The target is a bacterial noncanonical pyrimidine nucleotidase of the YjjG family.

Target sequence: MRKAILFDLDDTLLDFHRSERDAIKKTLSSFGINADDTMMEYYSRVNDSQWKLLEKGELTRDQVLTRRFEIFYAGIGKPGIDPDETWRRYEHNLSESWYYIGGAEELLSEMCRDYELYIVSNGTASVQDGRIAASGIGKYFKDIFISQRIGFNKPDKRFFDAVFERLDGLARSEALIIGDSLSSDIKGGKNAGIATLWYNPHNGRADGDIQPDYEVTSLDMIPVVAEMFFDGKSE

Starting nanobody (both chains numbered sequentially): QVQLAESGGGLVQPGGSLRLSCSASGGTVKIYNMGWYRQAPGKQRELVASIRMRNPRFTNYADSVKGRFTISRDNVEKRVYLEMNNLKPEDTAVYYCNALTRKANYWGQGTQVTVSS

Predicted complex (target, then binder):
């Protein structure tokens, strides 16, 4: 029996919000704008809103890249700045920024000894490749699956169909997906018939139709839950 | 079923030390994690310390006890200890042993720790 873990990257292993703030601040500075906290939080809300539409199939990735800056610039009264030049600089700056979620590297160093580890991430391949390379996080993983390269996004079942096609006969029952997003990771795992572990550090509620199989509030409990899950497969 | 037996509680002066012990018995059920929780009168039960049974070097502590309390495990297994040093009146509570299995969390009956001059 194989034991595979599909890890979400952003806000599960790497602190995306922190990198987002660094990247937007640097990007806006290159256009002569000195972003304050209010402006950076506004960008973060706009960015999240557009990626959520992509998860629903309502936007393409190319639309997300441009639209977030169109909306953002309109909202701060600077509609004359080129959103396409902005997203190119932003993605470059983002690709260079990384912070581990506290405890994430220790978690991965432990788990790679007992499990096949894989990254499953929505996003731009060049951005995520850059962050994975700079952080050194890739050394813990057997393979990395990024939605731009796959051609589908979480929670779409087809993203996972492509992942499993590449994993040499790994059964869906031999895999556990771990992530912080109910709408992406948990819904995606449910759509694909994969067991789900919700990383819920802020004690959010799992309302409605998206119910994880397992839940933790800290990374250090993930190995305990993984061991329990896979022990149940051998009974 | 897993049965947990705590011992080592008692009355101690501020700055003193106690060692709690918990043994697990009553079955062949695999235990993944063991820990100590405490409950003071009128408060909710809170985690004090926990230890993984497979990899006992991995421990977790409440911020309020870091540096004063140490959780450890007997080499024979299924027995855990809580070394409590530099005790404070705020540490006064009933201390419960916990064992996590695939089917349930199991709890001991608790042992009273009282820190008073």
């Amino acid at each position: 029996m194989r034991k595979a873990i599909l890890f979400d990257l952003d806000d599960t292993l790497l602190d995306f919000h922190r990198s987002e703030r660094d990247a937007i601040k640097k990007t806006l500075s290159s256009f002569g704008i000195n972003a304050d906290d209010t402006m950076m939080e506004y960008y973060s809300r706009v960015n999240d809103s557009q990626w959520k539409l992509l998860e629903k199939g309502e936007l393409t990735r190319d639309q997300v890249l441009t639209r977030r800056f169109e909306i953002f610039y309109a909202g701060i009264g600077k509609p004359g700045i080129d959103p396409d030049e902005t997203w190119r600089r932003y993605e470059h700056n983002l690709s260079e920024s990384w912070y581990y979620i506290g405890g994430a590297e220790e978690l991965l160093s432990e788990m790679c000894r007992d499990y096949e580890l894989y990254i499953v991430s929505n996003g731009t391949a060049s951005v995520q490749d850059g962050r994975i390379a700079a952080s050194g996080i890739g050394k813990y993983f057997k393979d990395i699956f990024i939605s731009q390269r796959i051609g589908f996004n979480k929670p779409d079942k087809r993203f996972f169909d492509a992942v499993f096609e590449r994993l040499d006969g790994l059964a869906r029952s031999e895999a556990l997906i771990i992530g912080d997003s109910l709408s992406s990771d948990i819904k995606g795992g449910k759509n694909a018939g994969i067991a789900t572990l919700w990383y819920n550090p802020h004690n959010g509620r799992a309302d409605g139709d998206i119910q994880p199989d397992y839940e933790v509030t800290s990374l250090d409990m993930i190995p305990v839950v993984a061991e329990m899950f896979f022990d149940g497969k051998s009974e | 079923q897993v049965q947990l037996a705590e011992s080592g509680g008692g009355l101690v002066q501020p700055g003193g030390s106690l060692r709690l012990s918990c043994s697990a018995s009553g079955g062949t059920v695999k235990i993944y994690n063991m820990g100590w929780y405490r409950q003071a009168p009128g408060k909710q039960r809170e985690l004090v310390a926990s230890i993984r049974m497979r990899n006992p070097r991995f421990t977790n502590y409440a911020d309020s006890v870091k540096g004063r309390f140490t959780i450890s495990r007997d080499n024979v297994e299924k027995r855990v200890y809580l070394e409590m040093n530099n005790l404070k009146p705020e540490d006064t509570a009933v201390y419960y042993c916990n064992a996590l299995t695939r089917k349930a969390n199991y709890w001991g009956q608790g042992t009273q720790v009282t820190v008073s001059s």

All structures and binding effects described here come from computation, not experiment.

## Candidate 1: positions 58 and 102

F58→N + R102→F is predicted to bind much worse than the starting design, our first reference. In CDR2, F58 rests against target E110, which asparagine only grazes. In CDR3, F102 still lies against target M228 and G232, but cannot reproduce the arginine's salt bridge to E235 or its hydrogen bond to the M228 backbone. Either loss could be responsible.

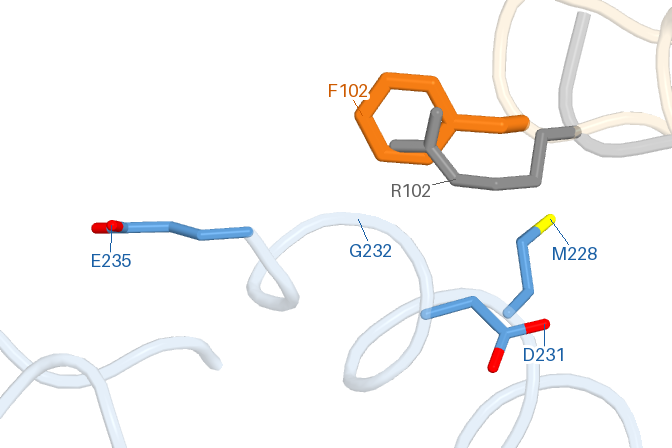
R102→F, with the old side chain gray, the new one orange, and target M228, D231, G232 and E235 blue. In every panel, a dashed line is a polar contact in that particular model; the text goes by what most predictions agree on, which may be fewer bonds.

## Candidate 2: positions 30 and 52

With K30→R + R52→N, predicted affinity rises sharply. In CDR1, R30 keeps the lysine's salt bridges to target E227 and D231. In CDR2, N52 gives up the arginine's links to target E110, D220 and P223, stays against V224, and gains a hydrogen bond to E227.

E110 finds new partners in binder N55 and R57, so removing R52 may let the loop settle more favorably, although R30 could also contribute. This becomes the reference.

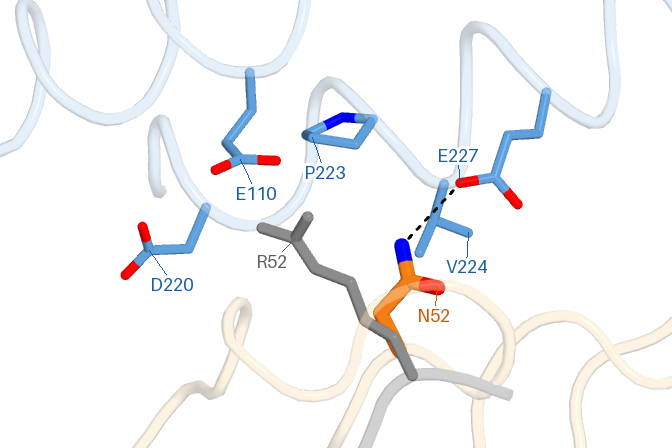
R52→N beside target E110, D220, P223, V224 and E227.

## Candidate 3: positions 52, 102 and 105

N52→Y + R102→L + N105→D is predicted to strengthen binding. Y52 keeps the hydrogen bond to target E227 while laying its ring against P223, V224 and E227. L102 trades the arginine's polar links for packing along target M228, D231 and G232. Position 105 in CDR3 has no persistent contact before or after.

Better coverage of the target's helical surface is a plausible explanation. All three mutations carry forward into the new reference.

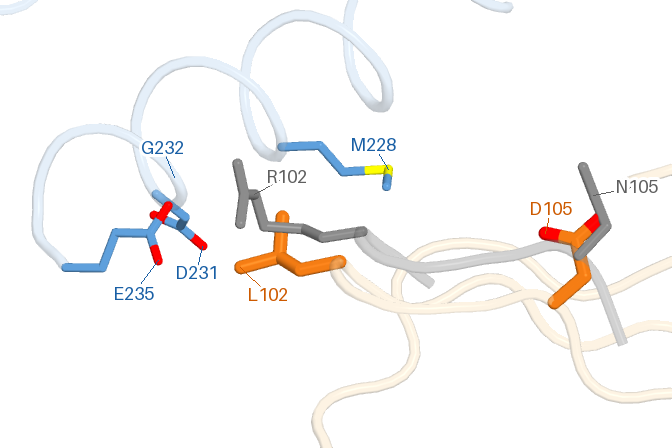
R102→L + N105→D, shown with target M228, D231, G232 and E235.

## Candidate 4: positions 57, 58 and 102

R57→K + F58→L + L102→P heavily underperforms the reference in silico. In the reference, R57 forms a salt bridge with target E106, and F58 spans L107, E110, D220 and P223. K57 makes no lasting contact despite keeping the charge, and L58 reaches only E110 and P223. P102 also loses hold of the target and may constrain CDR3. With contacts lost at every mutated site, the blame cannot be divided.

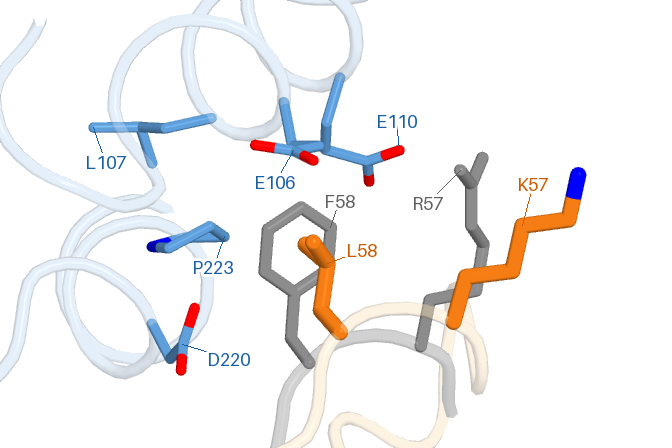
F58→L + R57→K near target E106, L107, E110, D220 and P223.

## Candidate 5: positions 32 and 33

Predicted affinity falls steeply with Y32→M + N33→I. No reliable binding pose emerges, so we can only examine what is removed from CDR1. Y32 lies against target E227, M228 and D231 and hydrogen-bonds to D231, while N33 touches V224. Methionine offers neither the ring nor the hydroxyl, and branched isoleucine may fit poorly next door.

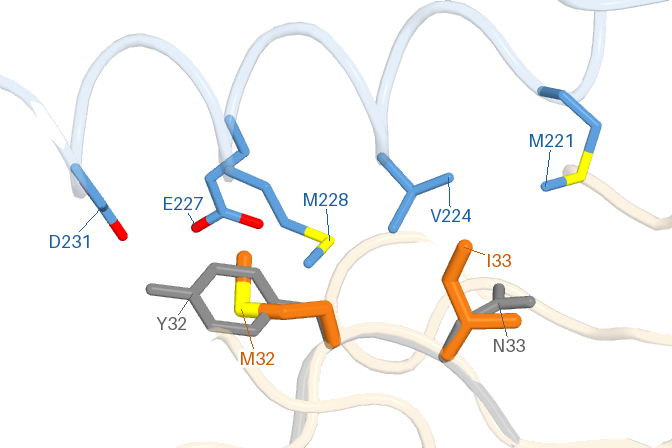
Y32→M + N33→I overlaid on the reference pose, with target M221, V224, E227, M228 and D231.

## Candidate 6: positions 32 and 52

Y32→L + Y52→R is predicted to weaken binding greatly. The model cannot place this variant with confidence. It removes the tyrosines that combine packing with hydrogen bonds to target D231 and E227, respectively. Leucine's side chain cannot hydrogen-bond, and arginine, though attractive on paper for an acidic surface, is probably a poor substitute for a ring over target P223 and V224.

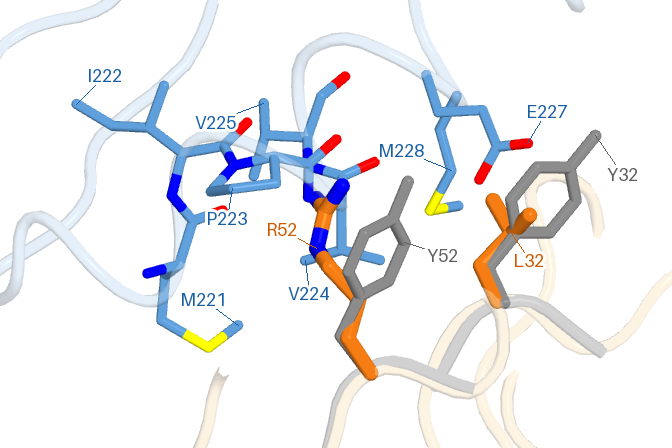
Y52→R + Y32→L superposed on the reference pose, near target P223, V224, E227 and M228.

## Candidate 7: positions 30, 32 and 54

The combination R30→V + Y32→W + R54→N is predicted to bind far worse, and its pose is uncertain. The reference uses R30 to pair with target E227 and D231, and CDR2 residue R54 to pair with D114 and E227. Neutral replacements cannot make those salt bridges. W32 remains aromatic but is bulkier and lacks the hydroxyl, though the accompanying charge losses prevent a verdict on tryptophan itself.

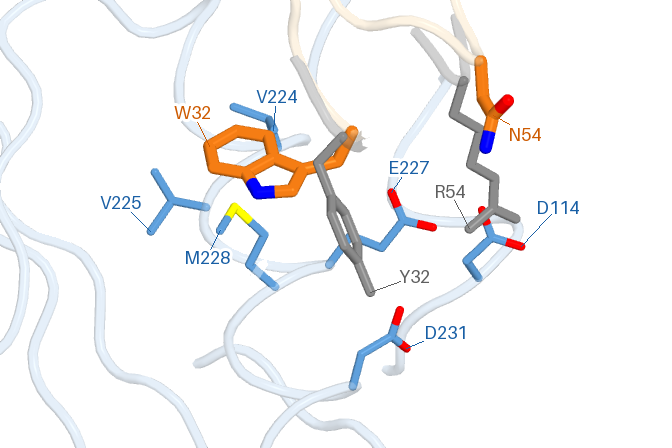
Y32→W + R54→N placed on the reference pose, with target D114, V224, E227, M228 and D231.

## Candidate 8: positions 52 and 101

Y52→V + T101→Y brings a large drop in predicted affinity. There is no dependable pose to inspect. Valine is probably too short to cover target P223, V224 and E227 as Y52 does, and its side chain cannot hydrogen-bond. T101 in CDR3 only brushes target M228, and whether a tyrosine fits there remains unresolved.

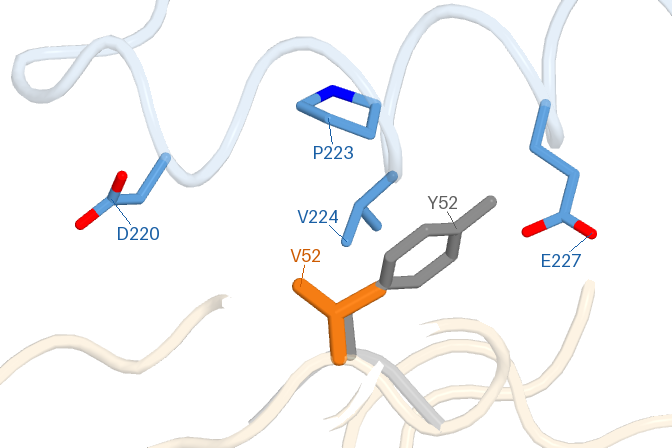
Y52→V with target D220, P223, V224 and E227.

## Candidate 9: positions 50 and 58

In silico, S50→T + F58→V underperforms by a wide margin. CDR2 position 50 just skims target M221 with either side chain. V58 retains target E110 and D220 but loses L107 and P223, while binder framework residue N60 exchanges its contact with M221 for a hydrogen bond to S218. Losing the ring's nonpolar contacts seems the likeliest cost.

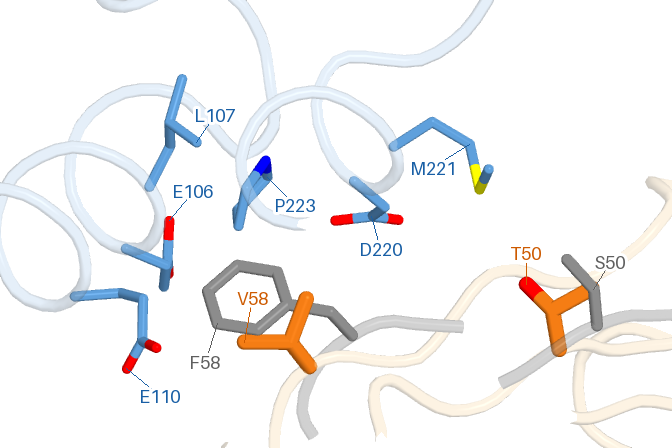
F58→V + S50→T among target L107, E110, D220, M221 and P223.

## Candidate 10: positions 54, 58 and 102

R54→K + F58→I + L102→M is predicted to bind worse. K54 keeps the salt bridge to target D114 but now merely rests against E227. I58 holds the phenylalanine's contacts except target L107, and M102 keeps M228 and D231 but misses G232. Each conservative mutation gives up a little, and these losses may add up.

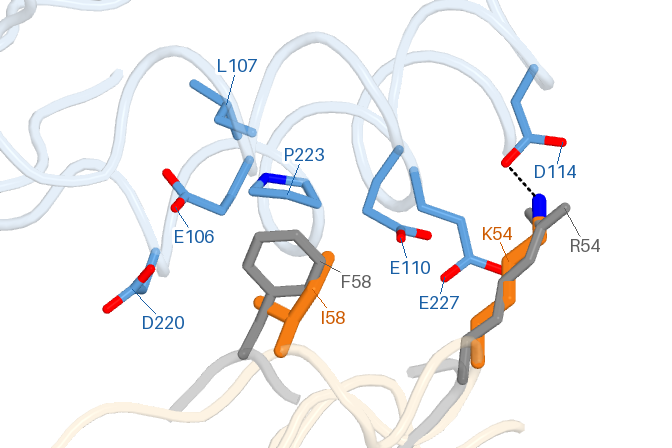
F58→I + R54→K with target L107, E110, D114, D220, P223 and E227.

## Candidate 11: positions 52 and 102

Predicted affinity falls with Y52→F + L102→S. F52 preserves the ring's contacts with target P223, V224 and E227, but without a hydroxyl it loses the hydrogen bond to E227. Small, polar S102 hardly reaches target M228 and leaves D231 and G232. The hydroxyl and the leucine's bulk may both matter, but this pairing cannot separate them.

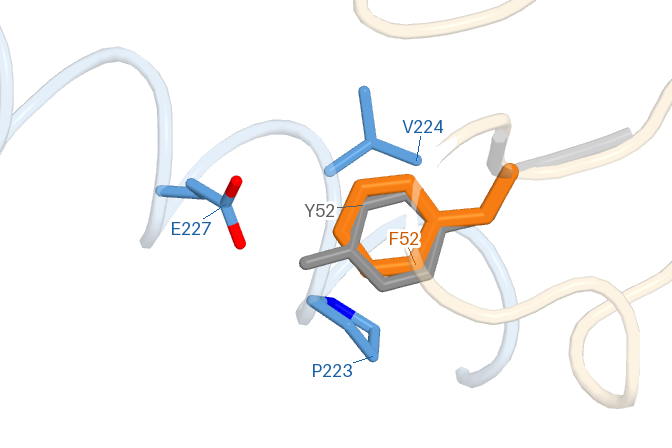
Y52→F against target P223, V224 and E227.

## Candidate 12: positions 52 and 54

Y52→R + R54→K is predicted to weaken binding substantially. R52 resumes its original contacts, including the salt bridge to target E110 and the hydrogen bond to the D220 backbone, and no longer engages E227. K54 pairs with target E227 but loses D114.

Meanwhile, binder N55 loses its hydrogen bond to E110, and F58 leaves target L107. This mirrors candidate 2 and suggests that R52 makes its own bonds at its neighbors' expense.

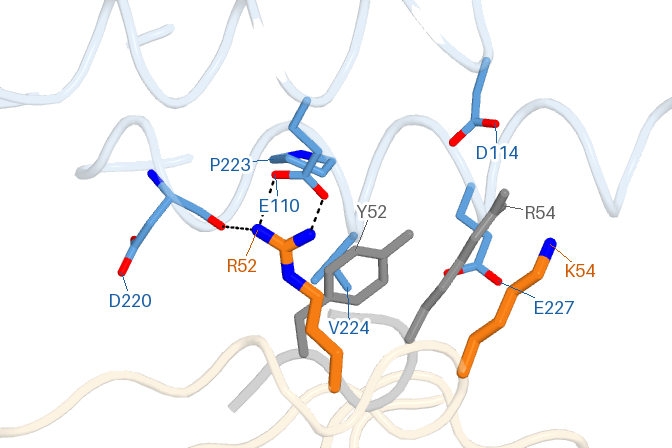
Y52→R + R54→K near target E110, D114, D220, P223, V224 and E227.

## Candidate 13: positions 52 and 54

Y52→K + R54→E strongly underperforms in silico. No convincing pose is found. Lysine removes the ring that covers target P223 and V224. Glutamate puts a negative charge where R54 pairs with target D114 and E227, so repulsion is a reasonable suspicion.

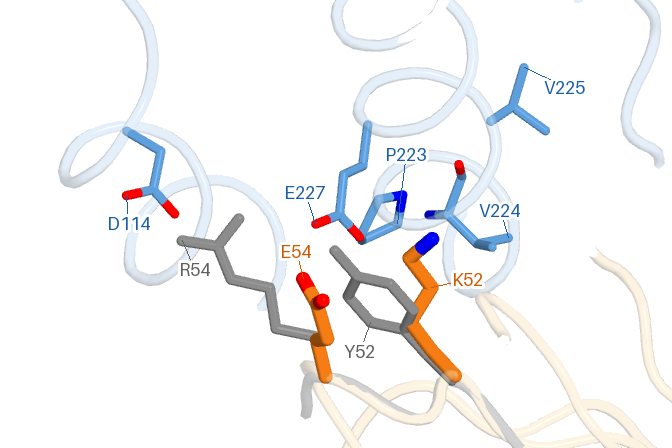
Y52→K + R54→E overlaid on the reference pose, with target D114, P223, V224 and E227.

## Candidate 14: positions 58 and 100

F58→W + L100→Y is predicted to bind much worse. W58 keeps all the phenylalanine's target contacts and adds E106, while Y100 in CDR3 sits against target M228 just as leucine does. The contacts do not explain the result, though the larger side chains might introduce strain.

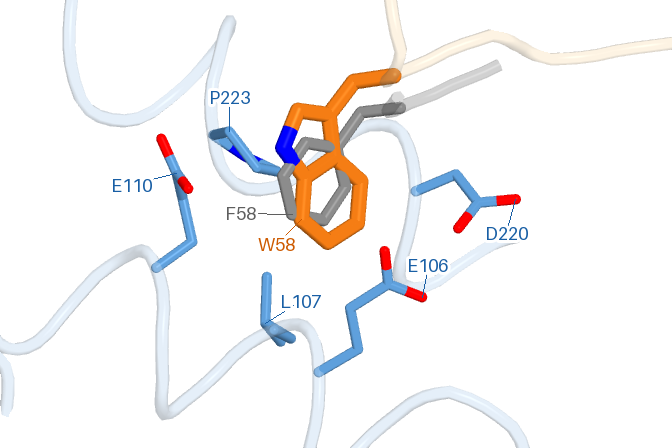
F58→W beside target E106, L107, E110, D220 and P223.

## What the predictions favor

The best design is candidate 3, carrying K30→R + R52→Y + R102→L + N105→D. It has a confidently modelled interface and is predicted to bind far better than the start.

Final sequence: QVQLAESGGGLVQPGGSLRLSCSASGGTVRIYNMGWYRQAPGKQRELVASIYMRNPRFTNYADSVKGRFTISRDNVEKRVYLEMNNLKPEDTAVYYCNALTLKADYWGQGTQVTVSS

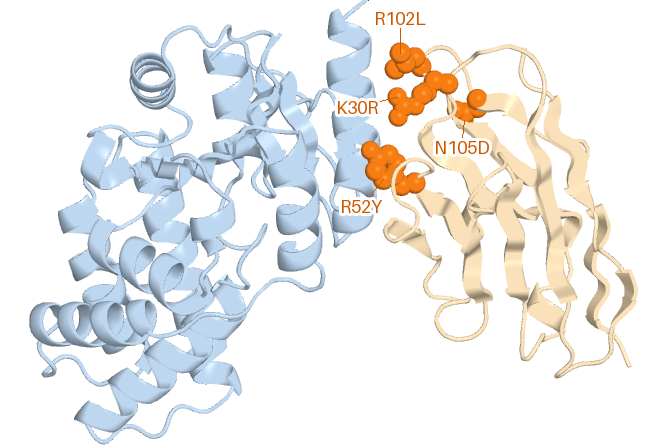
The final complex, with the target pale blue, the binder pale orange, and side chains that differ from the start as orange spheres.

The target presents a largely helical, nonpolar patch (L107, M221, P223, V224, M228) bordered by acidic residues. Every candidate combines mutations, so preferences at individual positions are inferences.

Over that patch, the predictions favor well-fitted rings and leucines. Binder Y32 and Y52 pack while hydrogen-bonding to target D231 and E227, F58 reaches L107 and P223, and L100 and L102 cover M228. At the acidic border, they favor arginine at binder positions 30, 54 and 57, with N55 hydrogen-bonding to target E110.

The predictions argue against replacing either tyrosine, placing a positive charge at 52, removing or reversing the border charges, and putting serine or proline at 102. At 58, every replacement tried, smaller or larger, belongs to a candidate predicted to bind worse, so phenylalanine remains the favored choice.